# Tuning a nanobody against CopZ

The nanobody covers a surface of the bacterial copper resistance protein CopZ where a helix lies beside an exposed β-strand. The binding effects described here, like the structures behind them, are computed rather than measured.

Target sequence: MSTTQKTLHVKGMSCGNCAKHVEKAVGALEGVETVAVVLDKEQVTVAFRDDATTLDAISKAIVDADYEVVGEIEG

Starting nanobody: DVQLVESGGGLVQPGGSLRLSCAASGFPFSSYDMGWFRQAPGKEREFIGAISPSAKLIFYAVSEWGRFTISRDNSKNTLYLQMNSLRPEDTAVYYCAALSDGDLDDADDYEYWGQGTLVTVSS

The two are predicted to dock like this:
Amino acid sequence: MSTTQKTLHVKGMSCGNCAKHVEKAVGALEGVETVAVVLDKEQVTVAFRDDATTLDAISKAIVDADYEVVGEIEG
Amino acid sequence: DVQLVESGGGLVQPGGSLRLSCAASGFPFSSYDMGWFRQAPGKEREFIGAISPSAKLIFYAVSEWGRFTISRDNSKNTLYLQMNSLRPEDTAVYYCAALSDGDLDDADDYEYWGQGTLVTVSS
């Protein structure tokens, strides 16, 4: 098993409480290990086990929490 | 009696690394969000980032994520800040702080503060 790290461009996060809300929504998914939010870049980086969840599921959780996922930021 | 005690500061050359520690006592550390702040001479205190009680959320106010890493060890009541690729601009007194309720990036919401540890980045 391995941990995958992906970064999403997420709009609508204005403060630390928004970061907590995003983490609560994403962290409820099995396999999500960490959520790193960089507010001024509008980025959410998720470390997750790819045998337990997918980036699409993570993106849906963020959208369901009323934030906009613009897309994946590729390295 | 609440205490937050930072350590690990010192003089480091540009490009170097330091790991700061913040030893906590007197409150339920594992139930608190923990934050790192810094204050350079003549400047306002700056929020660096915060980490949730379970360490699942790591929140950064700036895009320095790749150089700085926040972690915690709840079994040791200790908060950490790993700083890599240090620059002269990182010279400041670094503070840890504890938050039970409020915005992670709002210094006024943090209820407990350490005395700070000085980091000097100079050739």

Numbering runs sequentially along each chain, without an antibody scheme. At the start, binder K56, I58 and Y60 pair backbone to backbone with target strand residues V35, V37 and L39. Between them, L57 and F59 of CDR2 touch both strand and helix, while CDR3 meets the target from C15 to K20. Each variant is compared with the parent sequence, the best design so far, and all swaps are in the binder.

Variant 1. With L57I/F59L/L99D, predicted binding to CopZ drops. I57 trades contact with target K20 for V22, and the smaller L59 keeps target V37 and L39 but no longer reaches G16 and A19. D99 loses a glancing contact with target K20, and binder L104 also leaves that lysine. A looser hold on the helix may explain the drop, despite a new hydrogen bond from binder S54 to target E23. The parent sequence stays.

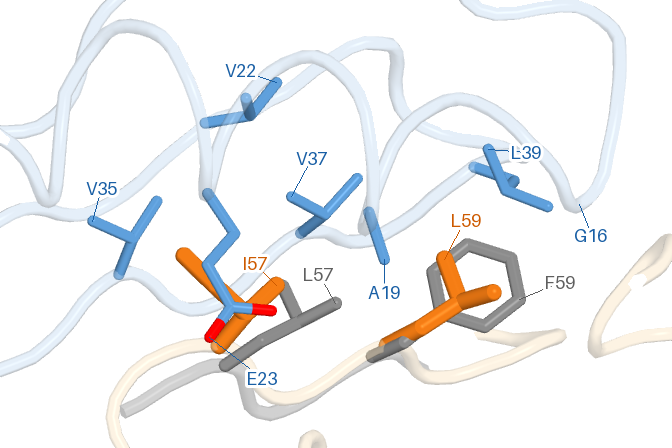
L57I/F59L near target A19, E23, V37 and L39, with old side chains gray, new ones orange and target residues blue. The close-ups each come from a single predicted structure, whose polar contacts are dashed; the text follows the consensus of the predictions, so the two can differ.

Variant 2. The F59Y/L99Q/G102Q/D105S change is predicted to be roughly neutral for binding. Y59 keeps the ring's packing and adds a hydrogen bond to the backbone of target G16. Q102 retains a backbone hydrogen bond to target K20, which gains a salt bridge with binder D101, while Q99 and S105 make no lasting contact. Binder K56 and D103 lose hydrogen bonds to target G27 and N17, respectively, so gains and losses may cancel. Nothing is kept.

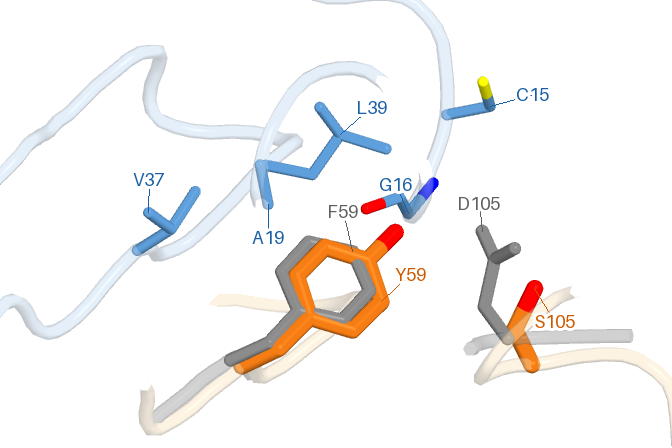
F59Y/D105S beside target C15, G16, A19 and L39.

Variant 3. The F59L/D105S variant is expected to bind about as strongly as the parent sequence. L59 again gives up target G16 and A19, and position 105 only grazes the target before and after. Leucine at 59 is tolerated here, which suggests that the other swaps contribute to the drop in variant 1. The parent sequence stays.

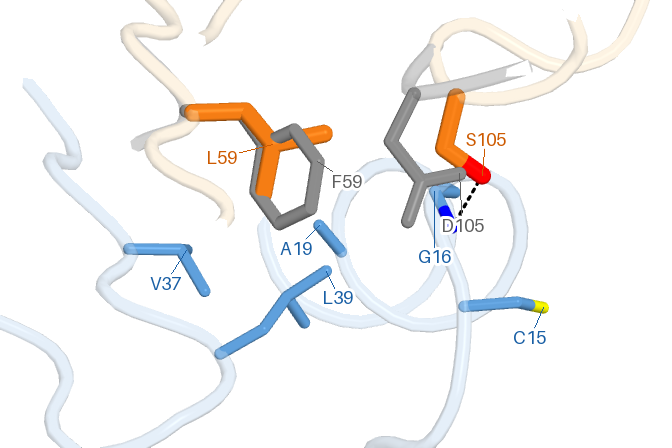
F59L/D105S with target G16, A19, V37 and L39.

Variant 4. When F59W/D103N is modeled, the complex is destabilized. No reliable pose emerges, so the new contacts are unknown. Tryptophan may be too bulky for the space F59 fills between target A19 and L39, but its effect cannot be separated from that of D103N. Both are dropped.

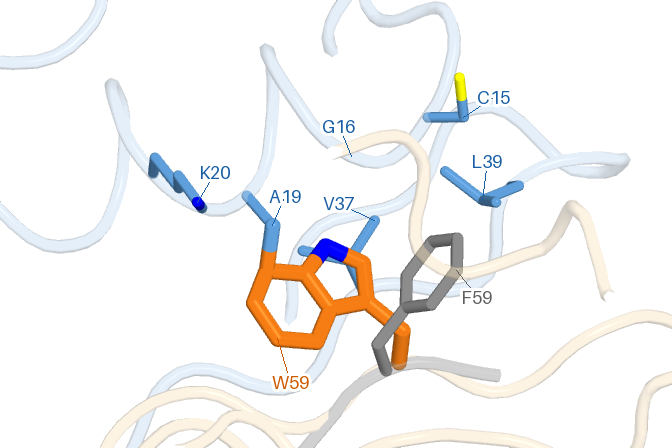
F59W among target G16, A19, K20 and L39.

Variant 5. Relative to the parent sequence, K56Y/F59L makes the nanobody a poorer predicted binder, with an uncertain pose. Since variant 3 tolerates F59L, suspicion falls on K56Y: a rigid ring may not reproduce the flexible lysine's hydrogen bond to the backbone of target G27. Neither swap is kept.

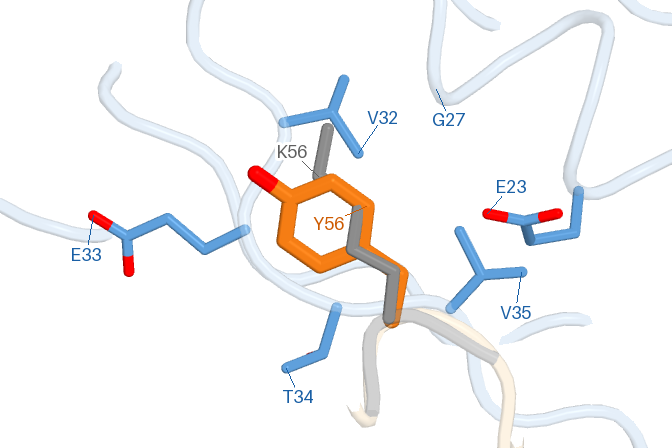
K56Y near target E23, G27 and V35.

Variant 6. As for K56R/D103N/E111D, the nanobody ends up binding better in the model. R56 keeps lysine's hydrogen bonds, adds a salt bridge to target E23 and lies against G27, E33 and T34. Arginine's broad, positive tip plausibly suits this acidic patch. Where D103 hydrogen-bonds to target N17, the N103 amide, which can donate as well as accept, bonds to the backbone of G16 and N17. Position 111 has no steady contact either way. All three swaps enter the parent sequence, with their separate contributions unresolved.

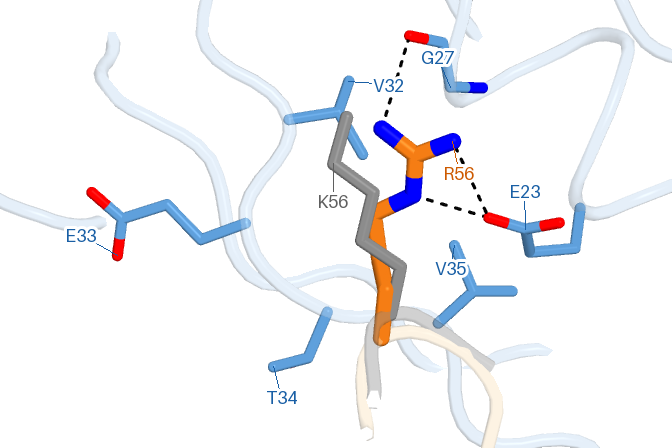
K56R with target E23, G27, E33 and T34.

Variant 7. With A55P/F59S/G102A/N103P, computed binding falls sharply, and the nanobody cannot be placed with confidence. Serine removes the ring spanning target helix and strand, P103 removes the amide, and both prolines constrain their loops. Any of these could contribute, and none is kept.

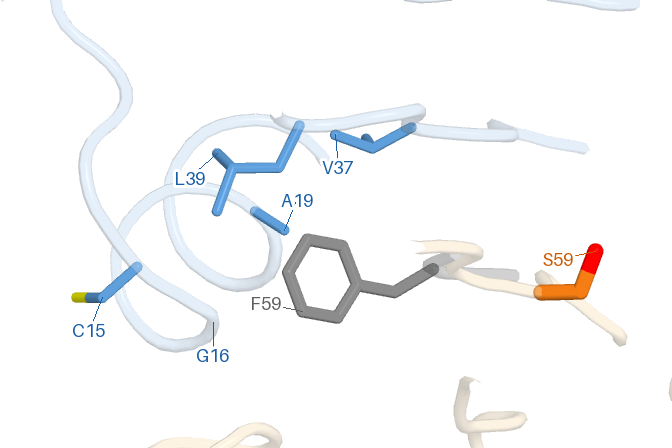
F59S, overlaid on the parent's pose, near target G16, A19, V37 and L39.

Variant 8. The A55E/F59H/G102H/L104K change badly hurts predicted binding. Without a dependable pose, only the old contacts offer clues. K104 puts a positive charge where leucine rests against target K20, and H59 brings polarity to a largely hydrophobic patch. The parent sequence stands.

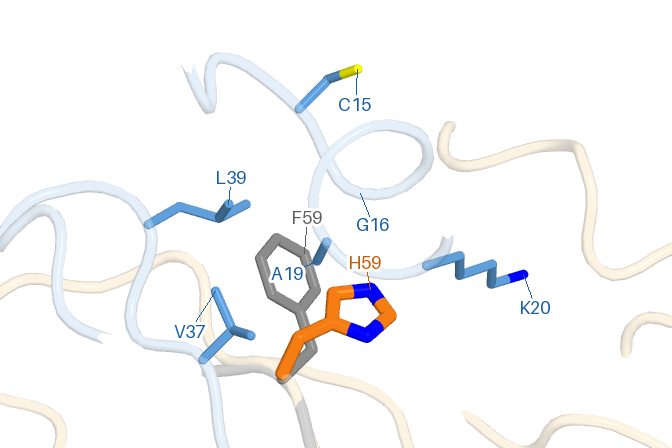
F59H beside target A19, K20, V37 and L39.

Variant 9. The I58L/F59Y variant is predicted to bind more strongly than the parent sequence. L58 preserves the backbone pairing with target V35 and V37, and its differently branched side chain now reaches A36. Y59 adds contact with target C15 and a hydrogen bond to the G16 backbone. F59Y also appears in the neutral variant 2, so any benefit from it may depend on the surrounding sequence. Both swaps are carried forward.

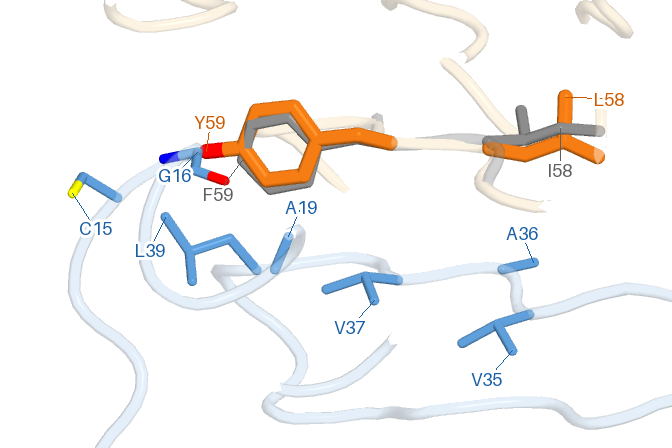
I58L/F59Y with target C15, G16, A36 and V37.

Variant 10. When R56W/G102S is modeled, the complex is strongly destabilized and its geometry is unclear. Tryptophan cannot replace arginine's salt bridge to target E23. Serine may also disturb the loop where the G102 backbone bonds to target K20. Both swaps are discarded.

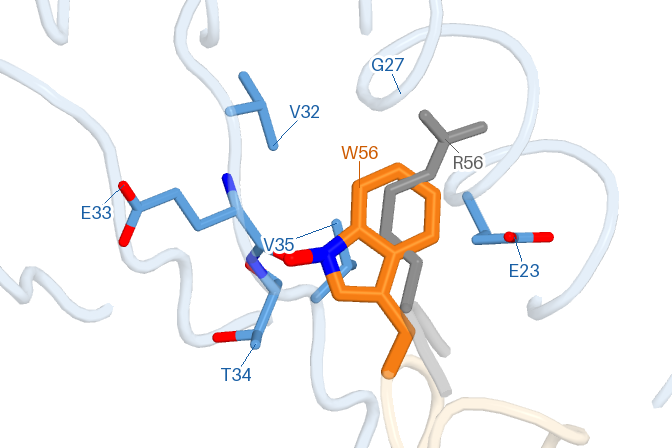
R56W near target E23, G27, E33 and T34.

Variant 11. Relative to the parent sequence, L58G/Y59R gives a far poorer predicted binder, with no trustworthy pose. Glycine removes the side chain touching target A36 and may loosen the paired strand, while arginine puts a charge where the ring covers target A19 and V37. The parent sequence stays.

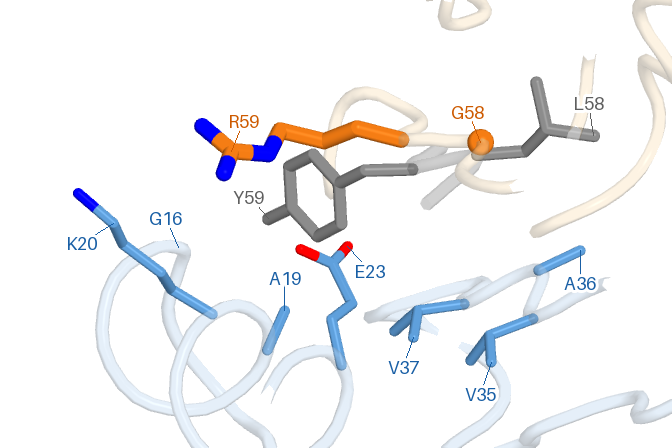
L58G/Y59R beside target A19, V35, A36 and V37.

Variant 12. As for P28T/D33N/S52G/A55G, the nanobody ends up with better predicted binding. N33 gives up the salt bridge to target K20, and binder D101 takes it over. Binder R56 gains contact with target V32, while binder L57 loses target V35. Positions 28 and 52 make no steady contact, and 55 only brushes target T34, so the contacts do not clearly explain the gain. All four swaps join the parent sequence.

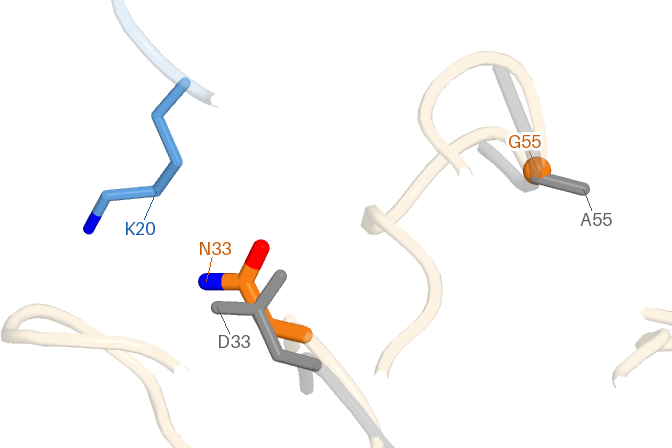
D33N/A55G with target K20.

Variant 13. With G55Q/L57N/Y59F/L104Y, binding drops steeply, per the model, and no pose is secure. Polar N57 replaces a leucine lying against target A19, K20 and E23, F59 lacks the tyrosine hydroxyl, and Y104 adds bulk where leucine meets target G16 and K20. The helix contacts may therefore suffer in several places. Nothing is kept.

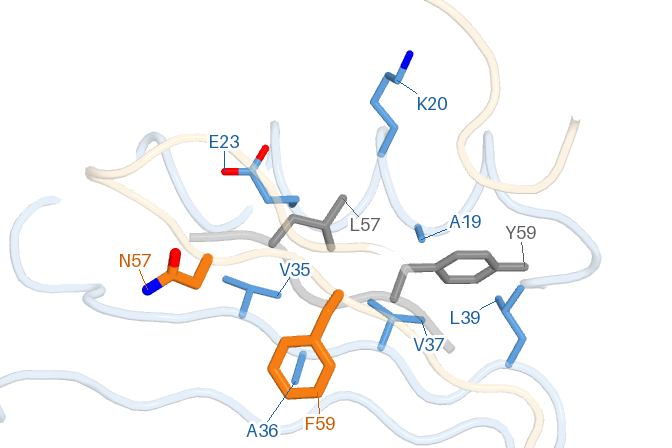
L57N/Y59F near target A19, K20, E23 and V37.

Variant 14. The L57A/N103D change greatly hurts computed binding and leaves the pose unresolved. Alanine is probably too short to cover the helix as leucine does. Aspartate restores a charge and cannot donate a side-chain hydrogen bond to the backbone of target G16. The parent sequence is retained.

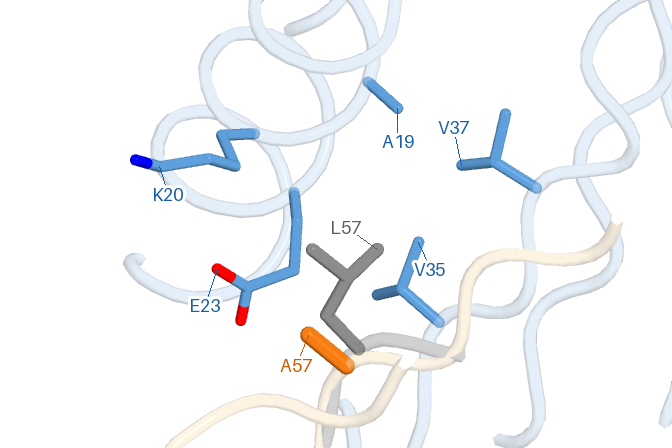
L57A beside target A19, K20 and E23.

Variant 15. The Y59F/N103A variant is expected to bind far less strongly than the parent sequence. F59 keeps most of the ring's packing but loses target C15 and the hydrogen bond to G16. A103 also loses its bond to target G16 and merely grazes N17. These polar contacts appear important together, though neither swap is isolated. Both are rejected.

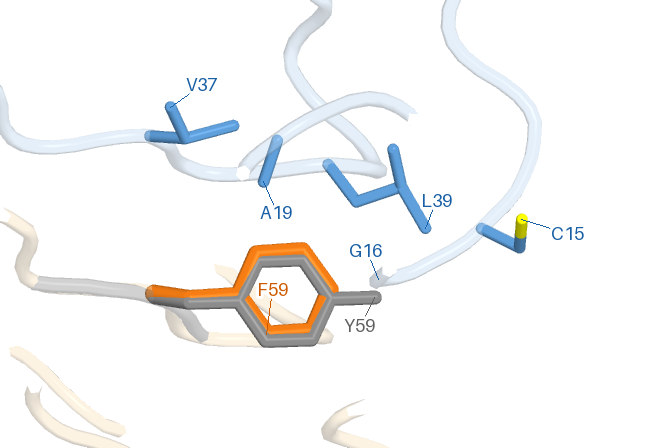
Y59F with target C15, G16, A19 and L39.

Variant 16. When R56H/L57A/L58I is modeled, the complex is greatly destabilized, with no convincing pose. Histidine is shorter than arginine and mostly uncharged, so it probably forfeits the salt bridge to target E23. A57 offers less surface to the helix, and isoleucine at 58 lacks the target A36 contact in earlier designs. None is kept.

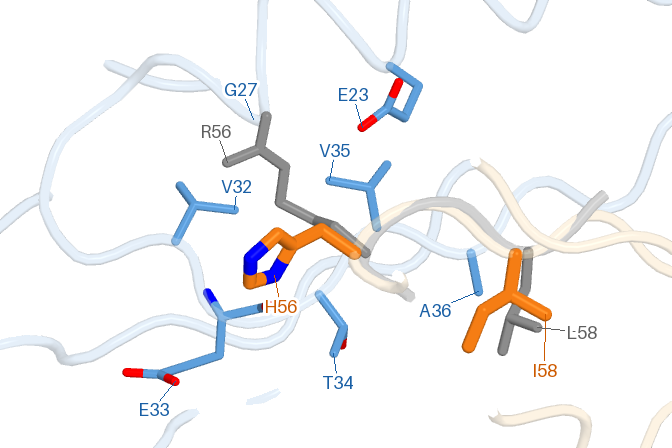
R56H/L58I near target E23, G27, V35 and A36.

The best design overall is variant 12, which carries P28T/D33N/S52G/A55G/K56R/I58L/F59Y/D103N/E111D. It is predicted to bind far better than the starting nanobody, through a confidently modeled interface.

Final sequence: DVQLVESGGGLVQPGGSLRLSCAASGFTFSSYNMGWFRQAPGKEREFIGAIGPSGRLLYYAVSEWGRFTISRDNSKNTLYLQMNSLRPEDTAVYYCAALSDGNLDDADDYDYWGQGTLVTVSS

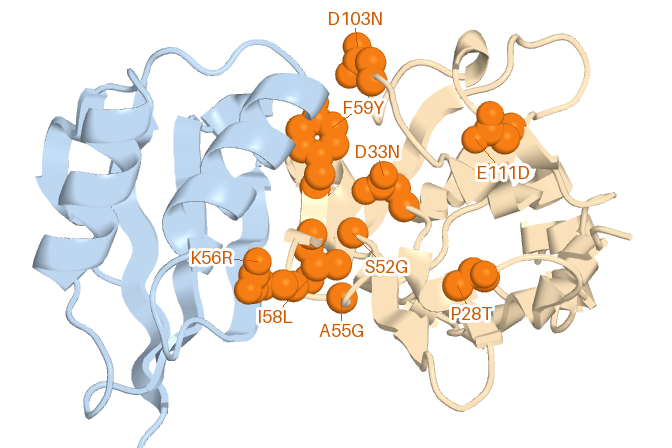
The final complex, with CopZ pale blue, the nanobody pale orange and side chains that differ from the start as orange spheres.

The predictions favor a binder whose residues 56 to 61 pair with the backbone of the CopZ strand while their side chains reach toward the helix. The preferred set is a long, positive arginine at 56 for target E23, a hydrophobic leucine at 57 against the helix, leucine at 58 over target A36, and tyrosine at 59 for both packing and a hydrogen bond to target G16. In CDR3, they favor a neutral amide at 103 beside that same glycine, with binder D101, G102 and L104 gathered around target K20.

Because every variant combines swaps, the individual preferences remain inferences. The predictions argue against aromatic rings at 56, small or polar residues at 57, glycine at 58, and tiny, charged or oversized residues or histidine at 59. They also warn against giving up both hydrogen bonds to the backbone of target G16.